Student: The target is ribonuclease BN from Clostridium acetobutylicum, possibly just one domain: MINFVGIGSAFNTALGNNSGVIKRETSMILIDCGGTVFDRLKKSGLLSDITTLHIIITHTHPDHVGSLGDLIFYCYYKLKVKPIIYFPENNVLMKLFSVVGVKENQYNLKTSMKNQVWDKNLGDYIIEFFPSSHTKSIPAFGFY

The starting binder is a nanobody: EVQLVESGGGLVQAGGSLRLSCVASGIPADELAVAWYRQPPGNERDWVATIGGEVTIYADSVKGRFTVSRDNAKNTLYLQMNSLEPEDTATYYCWDVFRDIWGQGTLVTVSS

Here is the predicted structure of the unmutated complex.
């Protein structure tokens, strides 16, 4: 379960999909990227104006990363944006990316359990991972 | 169960204005990301605009003429269409982006 103390209006994941989105201006946070997520983000126009994309991955089952490779390619080649990906283990994701042809220069992978992040539109926030038998993360955010 | 119902379509002269409504049930409107799509006669559906949270985004073809908004008290999302052109003739749909739920559509006809 992911609980947000969000900055600005956010979309809630409690409605049964495997993804969540927080967007403010040209900055976006995406929680997981399952098989249908990239297509929906593209078709909704939510990616059309982004300059910064943060992607938090909770685990690497297909329903959480199934369209992540497509999203990275689209960001890199179409939008000219290198997404920042947070996952506290680097071997599994890097192997997944290698297999699907995503190169290391197309993303920025952060593997710390705790990340202090500043974003010009989202402000200061903390992404802190916890070990879980159910593979969840609990991000903490500051308010403006 | 989430449902979306569009209304407000009709016949309008070029240069005129029209406001479409998308009434949501089963979920508060402030928890929705809704995209407006339109399908011109005989053509594919085209993205028009998206509203979710404090975010509004427009297709280039409608920017400056169309505005999306939300009224939480009525649980309704709006598409305000100004300076209408015959090329805006289409069936307009609201789409719940994350649940993949479409409304039934409302027809807008812009006469020259």
């Amino acid at each position: 379960m992911i609980n947000f103390v969000g900055i600005g209006s956010a979309f809630n994941t409690a409605l049964g999909n495997n993804s969540g989105v927080i967007k403010r201006e040209t900055s976006m946070i995406l929680i997981d990227c399952g098989g249908t997520v990239f297509d929906r983000l593209k078709k909704s126009g939510l990616l059309s104006d982004i300059t910064t994309l943060h992607i938090i991955i909770t685990h690497t089952h297909p329903d959480h990363v199934g369209s992540l490779g497509d999203l990275i390619f689209y960001c890199y080649y179409k939008l000219k944006v290198k997404p920042i990906i947070y996952f506290p283990e680097n071997n599994v994701l890097m192997k997944l990316f290698s297999v699907v042809g995503v190169k290391e220069n197309q993303y920025n992978l952060k593997t710390s359990m705790k990340n202090q992040v500043w974003d010009k539109n989202l402000g200061d926030y903390i992404i802190e991972f916890f070990p879980s038998s159910h593979t969840k993360s609990i991000p903490a955010f500051g308010f403006y | 169960e989430v449902q979306l119902v569009e209304s407000g379509g009709g016949l309008v002269q070029a240069g005129g204005s029209l406001r479409l409504s998308c009434v949501a049930s089963g979920i508060p409107a402030d928890e929705l990301a809704v995209a407006w799509y339109r399908q011109p006669p005989g053509n594919e559906r085209d993205w028009v605009a998206t509203i979710g949270g404090e975010v509004t985004i427009y297709a280039d073809s409608v920017k400056g003429r169309f505005t999306v908004s939300r009224d939480n008290a009525k649980n309704t999302l709006y598409l305000q269409m100004n300076s209408l052109e015959p090329e805006d003739t289409a069936t307009y749909y609201c789409w719940d982006v994350f649940r993949d739920i479409w409304g039934q559509g409302t027809l807008v006809t812009v006469s020259s």

Numbering each chain sequentially, how does the binder sit?

Tutor: The structures and effects we discuss are all predicted, with no binding measured. The binder's framework Tyr37 hydrogen-bonds to the backbone of the target's helical Lys43, while Trp47 and CDR2's Thr50 do likewise at Ser44. From CDR3, Trp95 and Val97 lie against that helix, Val97 and Phe98 make backbone hydrogen bonds to target Arg40, and Asp100 forms a salt bridge with it. Nearby, binder residues Ala33, Val55 and Ile57 meet target Phe11, Lys23 and Leu46, respectively.

Student: What does the first round, A33P/G52D, do?

Tutor: Computed binding goes down sharply. Ala33 in CDR1 rested against target Phe11, and Gly52 in CDR2 grazed it; the mutant has no reliable placement. Proline may strain the backbone, or aspartate may bring charge into greasy surroundings. The starting design remains the incumbent.

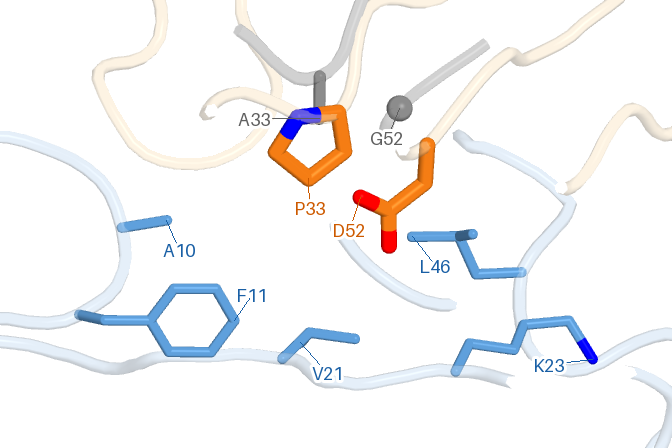
A33P/G52D near target Phe11, Val21 and Leu46, with old side chains gray, new ones orange and target residues blue. These views use one predicted model apiece and draw its polar contacts as dashes; the discussion ignores those that don't recur across predictions.

Student: And G52R/D100N?

Tutor: Computed binding drops a long way, again without a dependable pose. Arginine puts a long, charged chain beside target Phe11, and asparagine lacks the charge that paired Asp100 with target Arg40. Either could be responsible, and neither stays.

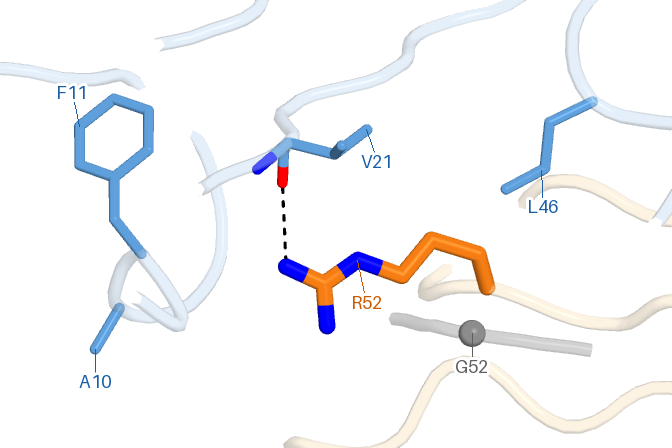
G52R with target Ala10, Phe11, Val21 and Leu46.

Student: What about A33I/F98A?

Tutor: Computed binding goes up, making this the incumbent. Ile33 keeps the contact with target Phe11 and adds Thr13. Ala98 gives up the ring's contacts with target Phe11 and Val21 but keeps its backbone hydrogen bond to Arg40. Binder Val55 now reaches Phe11, while Asp100 loses its salt bridge. Shifting bulk from CDR3 to CDR1 may improve the fit, though the mutations share the credit.

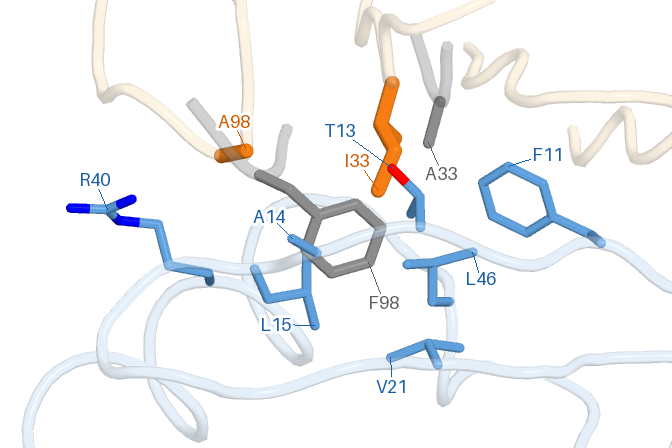
A33I/F98A with target Phe11, Thr13, Val21 and Arg40.

Student: How does T50S/I57K fare in CDR2?

Tutor: It sends computed binding far down, and the incumbent stands. Thr50 bonded to the backbone of target Ser44, and Ile57 lay against Lys23 and Leu46. The new pose is too uncertain to read. Serine retains a hydroxyl but loses a methyl, and lysine might be repelled by target Lys23.

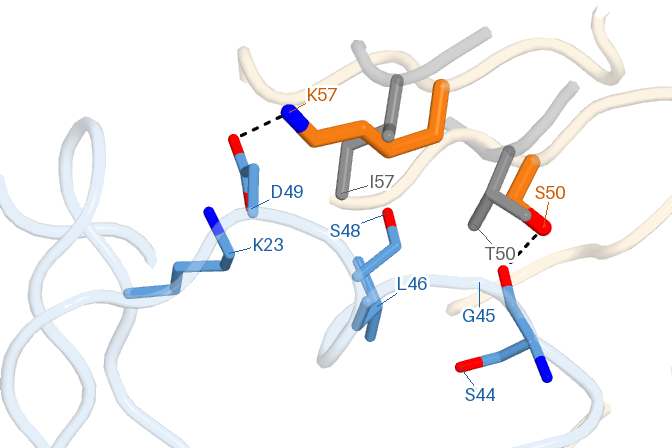
T50S/I57K with target Lys23, Ser44 and Leu46.

Student: What happens with G52K/A98M?

Tutor: A steep fall in computed binding, with no trustworthy pose, so both are discarded. Lysine replaces the glycine skimming target Phe11, and methionine enlarges a residue whose backbone bonded to Arg40. Asp, Arg and Lys at 52 have all accompanied large losses, suggesting charge is unwelcome there, although each came with another mutation.

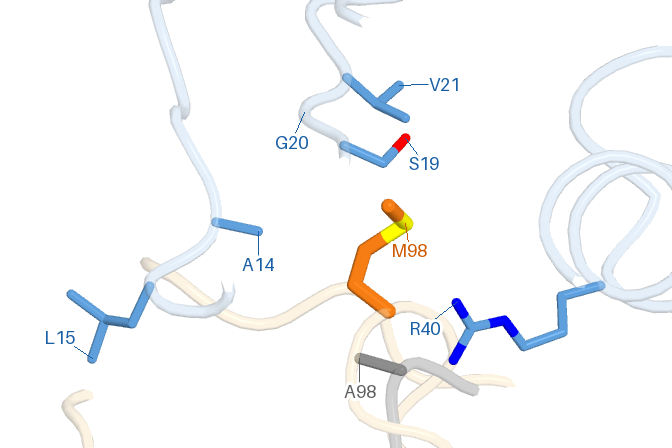
A98M with target Ala14, Leu15, Val21 and Arg40.

Student: Next is D30S/G52L.

Tutor: Computed binding rises, and both enter the incumbent. Position 30 in CDR1 has no persistent target contact before or after. Leu52 settles against target Leu46, as does binder Thr50, while Ile33 and Val55 leave Phe11. Hydrophobic packing between the leucines is a plausible cause, but removing Asp30's charge could matter too.

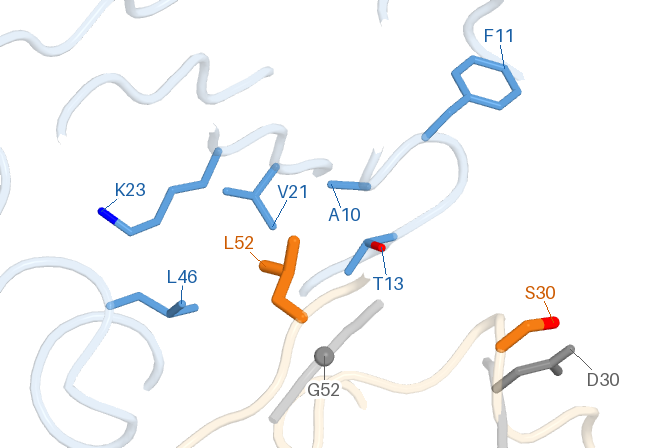
D30S/G52L with target Phe11, Val21 and Leu46.

Student: And V55T/I57V?

Tutor: Up goes computed binding, and the pair is carried forward. Threonine has much the same shape as valine, so it still rests on target Lys23, but it adds a hydrogen bond to that residue's backbone. Ile57 had only brushed target Gly45, Ser48 and Asp49; Val57 brushes those plus Lys23 and Leu46. The new bond may explain the gain, though it isn't tested alone.

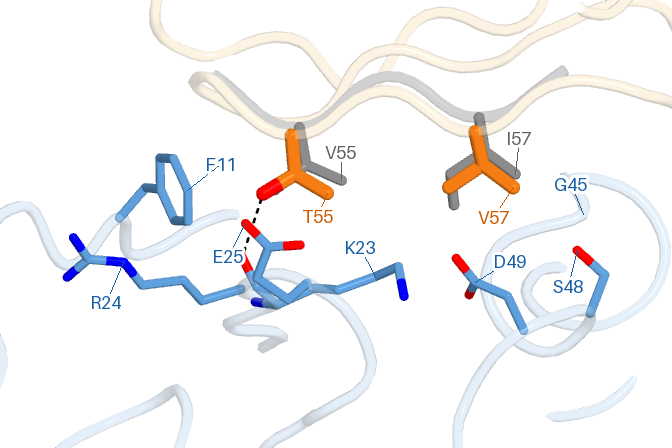
V55T/I57V with target Lys23, Gly45, Ser48 and Asp49.

Student: What comes of I33S/E54I?

Tutor: Computed binding goes down heavily, so the incumbent holds. By this stage Ile33 nestles against target Leu15, whereas Ser33 merely skims Asn12. Position 54 in CDR2 makes no lasting contact as either residue, and binder Thr50 gains packing with target Ser44. Losing the hydrophobic contact at 33 seems the likelier cause.

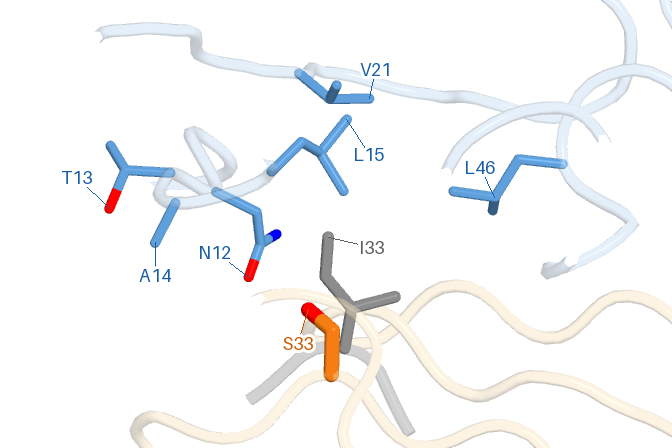
I33S with target Asn12, Thr13 and Leu15.

Student: How about L52S/G53S?

Tutor: This lowers computed binding and isn't kept. Leu52 now bridges target Val21 and Leu46, but Ser52 holds neither, and position 53 stays out of steady contact. The binder shifts: Ile33 and Ala98 leave target Leu15, and Glu54 finds a salt bridge with target Arg24. That apparently cannot replace the hydrophobic contacts.

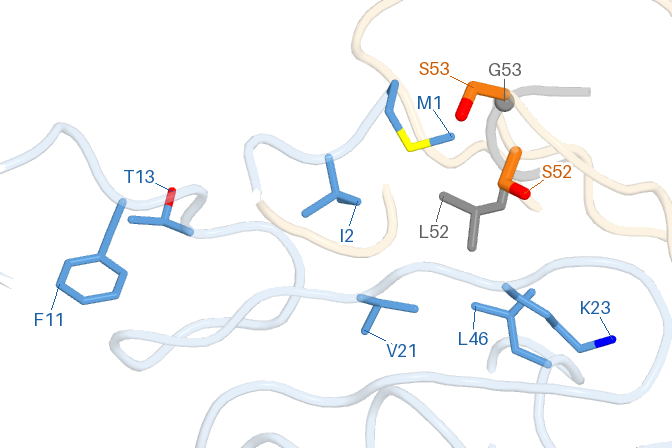
L52S/G53S with target Phe11, Val21 and Leu46.

Student: What does L32I/V57I give?

Tutor: Computed binding declines, leaving the incumbent in place. In CDR1, Leu32's faint touch on target Thr13 disappears with isoleucine, while Ile57 presses against target Lys23 and Leu46 more fully than valine did. These contacts don't readily explain the loss.

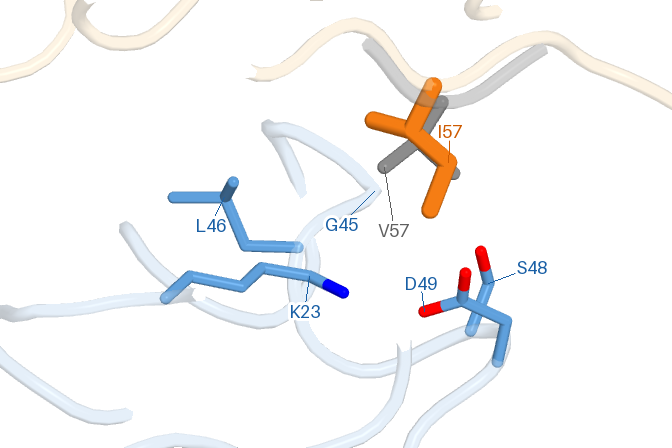
V57I with target Lys23, Gly45 and Leu46.

Student: And G53W/V57Q?

Tutor: Computed binding falls markedly, and both are dropped. Trp53 just reaches target Ser9, where glycine had no stable contact. Gln57 turns valine's light touches into hydrogen bonds with target Lys23, Ser48 and Asp49. Such exposed bonds may gain little over bonds to water, or the loop may need glycine's flexibility at 53.

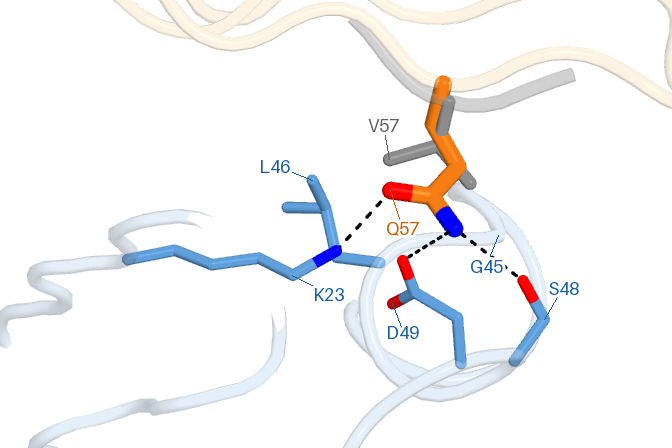
V57Q with target Lys23, Ser48 and Asp49.

Student: What is the effect of V57I/A98F?

Tutor: Restoring these starting residues takes computed binding down, so the incumbent stays. Ile57 only grazes target Gly45, Ser48 and Asp49. Phe98 keeps the backbone bond but trades alanine's contact with target Leu15 for Val21 and Arg40, and Asp100 regains its salt bridge. Meanwhile binder Ile33 loses Leu15 and Leu52 loses Val21. The ring may crowd these neighbours out, though V57I also featured in an earlier loss.

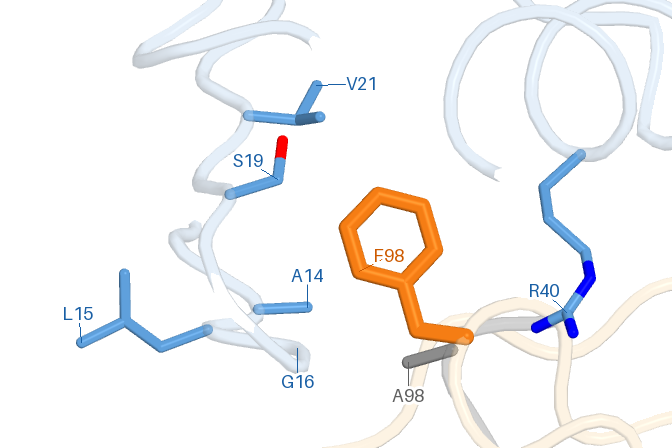
A98F with target Leu15, Val21 and Arg40.

Student: Then T55H/D100E?

Tutor: The drop in computed binding is large, and neither is retained. His55 touches target Lys23 and Glu25 and hydrogen-bonds to Lys23, but threonine's bond to the backbone is gone. Binder Val57 gains contact with target Leu46. Where Asp100 simply leaned on target Arg40, Glu100 adds a salt bridge, yet approaches the like-charged Asp39. The lost bond or that repulsion could be at fault.

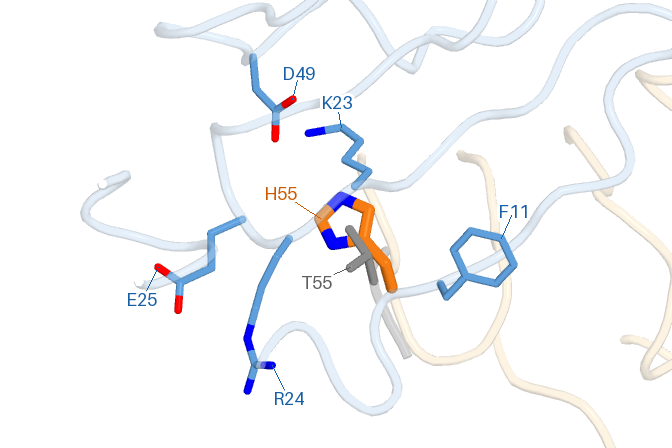
T55H with target Lys23, Arg24 and Glu25.

Student: And with arginine instead, T55R/D100E?

Tutor: Computed binding again ends up far below the incumbent's. Arg55 abandons target Lys23 and lies against Arg24, positive beside positive, while binder Ile33 loses Leu15. Glu100 again pairs with target Arg40. Both rounds remove threonine's backbone bond, but both also contain D100E, so the blame can't be divided.

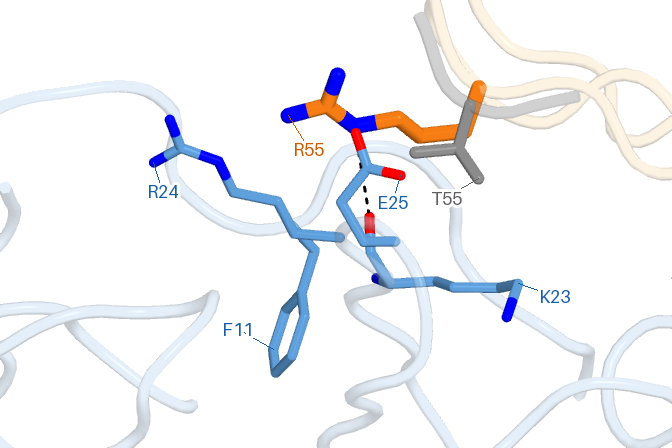
T55R with target Lys23, Arg24 and Glu25.

Student: What about V57A/V97I?

Tutor: Computed binding goes down substantially, and the incumbent is unchanged. Ala57 keeps only faint contact with target Gly45 and Leu46. Ile97 preserves valine's backbone bond to target Arg40 and its packing with Arg40 and Ser44, but binder Trp95 loses its packing against Ser44, and Asp100 against Arg40. The extra carbon may wedge CDR3 away, or alanine may be too small.

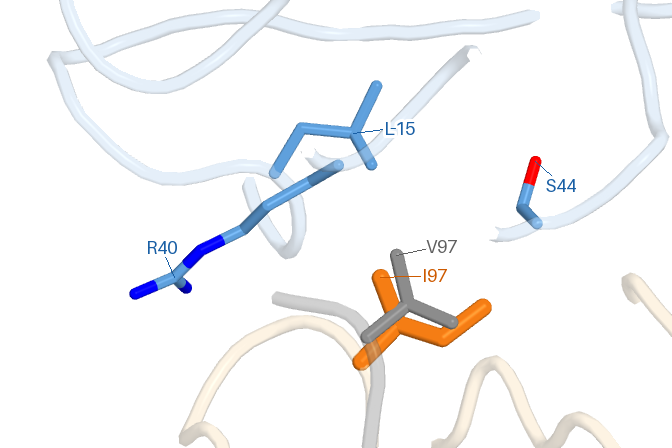
V97I with target Leu15, Arg40 and Ser44.

Student: Which design comes out best overall?

Tutor: The one from round seven, carrying D30S/A33I/G52L/V55T/I57V/F98A. Its computed binding is far above the start's, and its interface is confidently predicted: EVQLVESGGGLVQAGGSLRLSCVASGIPASELIVAWYRQPPGNERDWVATILGETTVYADSVKGRFTVSRDNAKNTLYLQMNSLEPEDTATYYCWDVARDIWGQGTLVTVSS

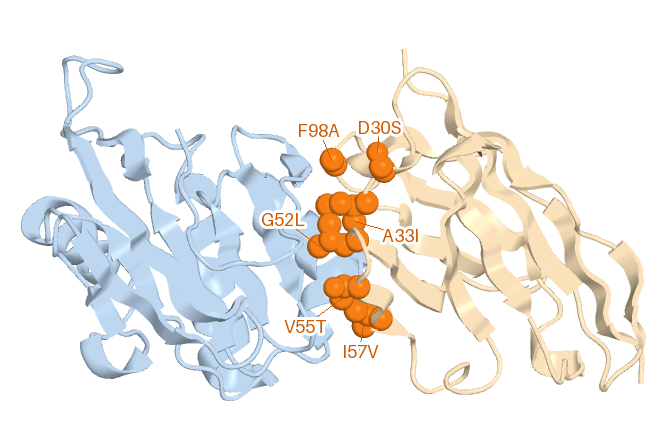
The final complex, with the target pale blue, the binder pale orange and side chains that differ from the start as orange spheres.

Student: So what does this target want from a binder?

Tutor: The predictions favor keeping the grip on the target's Arg40, Lys43 and Ser44. Binder Tyr37, Trp47 and Thr50 hydrogen-bond to the helix backbone, Trp95, Val97 and Asp100 rest against the helix, and the backbones of 97 and 98 bond to Arg40.

Beside that, they favor aliphatic side chains on the target's hydrophobic patch: isoleucine at 33 and a small alanine at 98 against Leu15, and leucine at 52 against Val21 and Leu46. Threonine suits 55, where it bonds to the backbone of target Lys23, and valine suits the edge at 57.

They argue against charge at 52, serine at 33 or 52, large side chains at 55, and extra bulk at 97 or 98, with the caution that every mutation came paired with another. Added salt bridges and hydrogen bonds repeatedly accompany weaker computed binding, so they are no reason to sacrifice that close fit.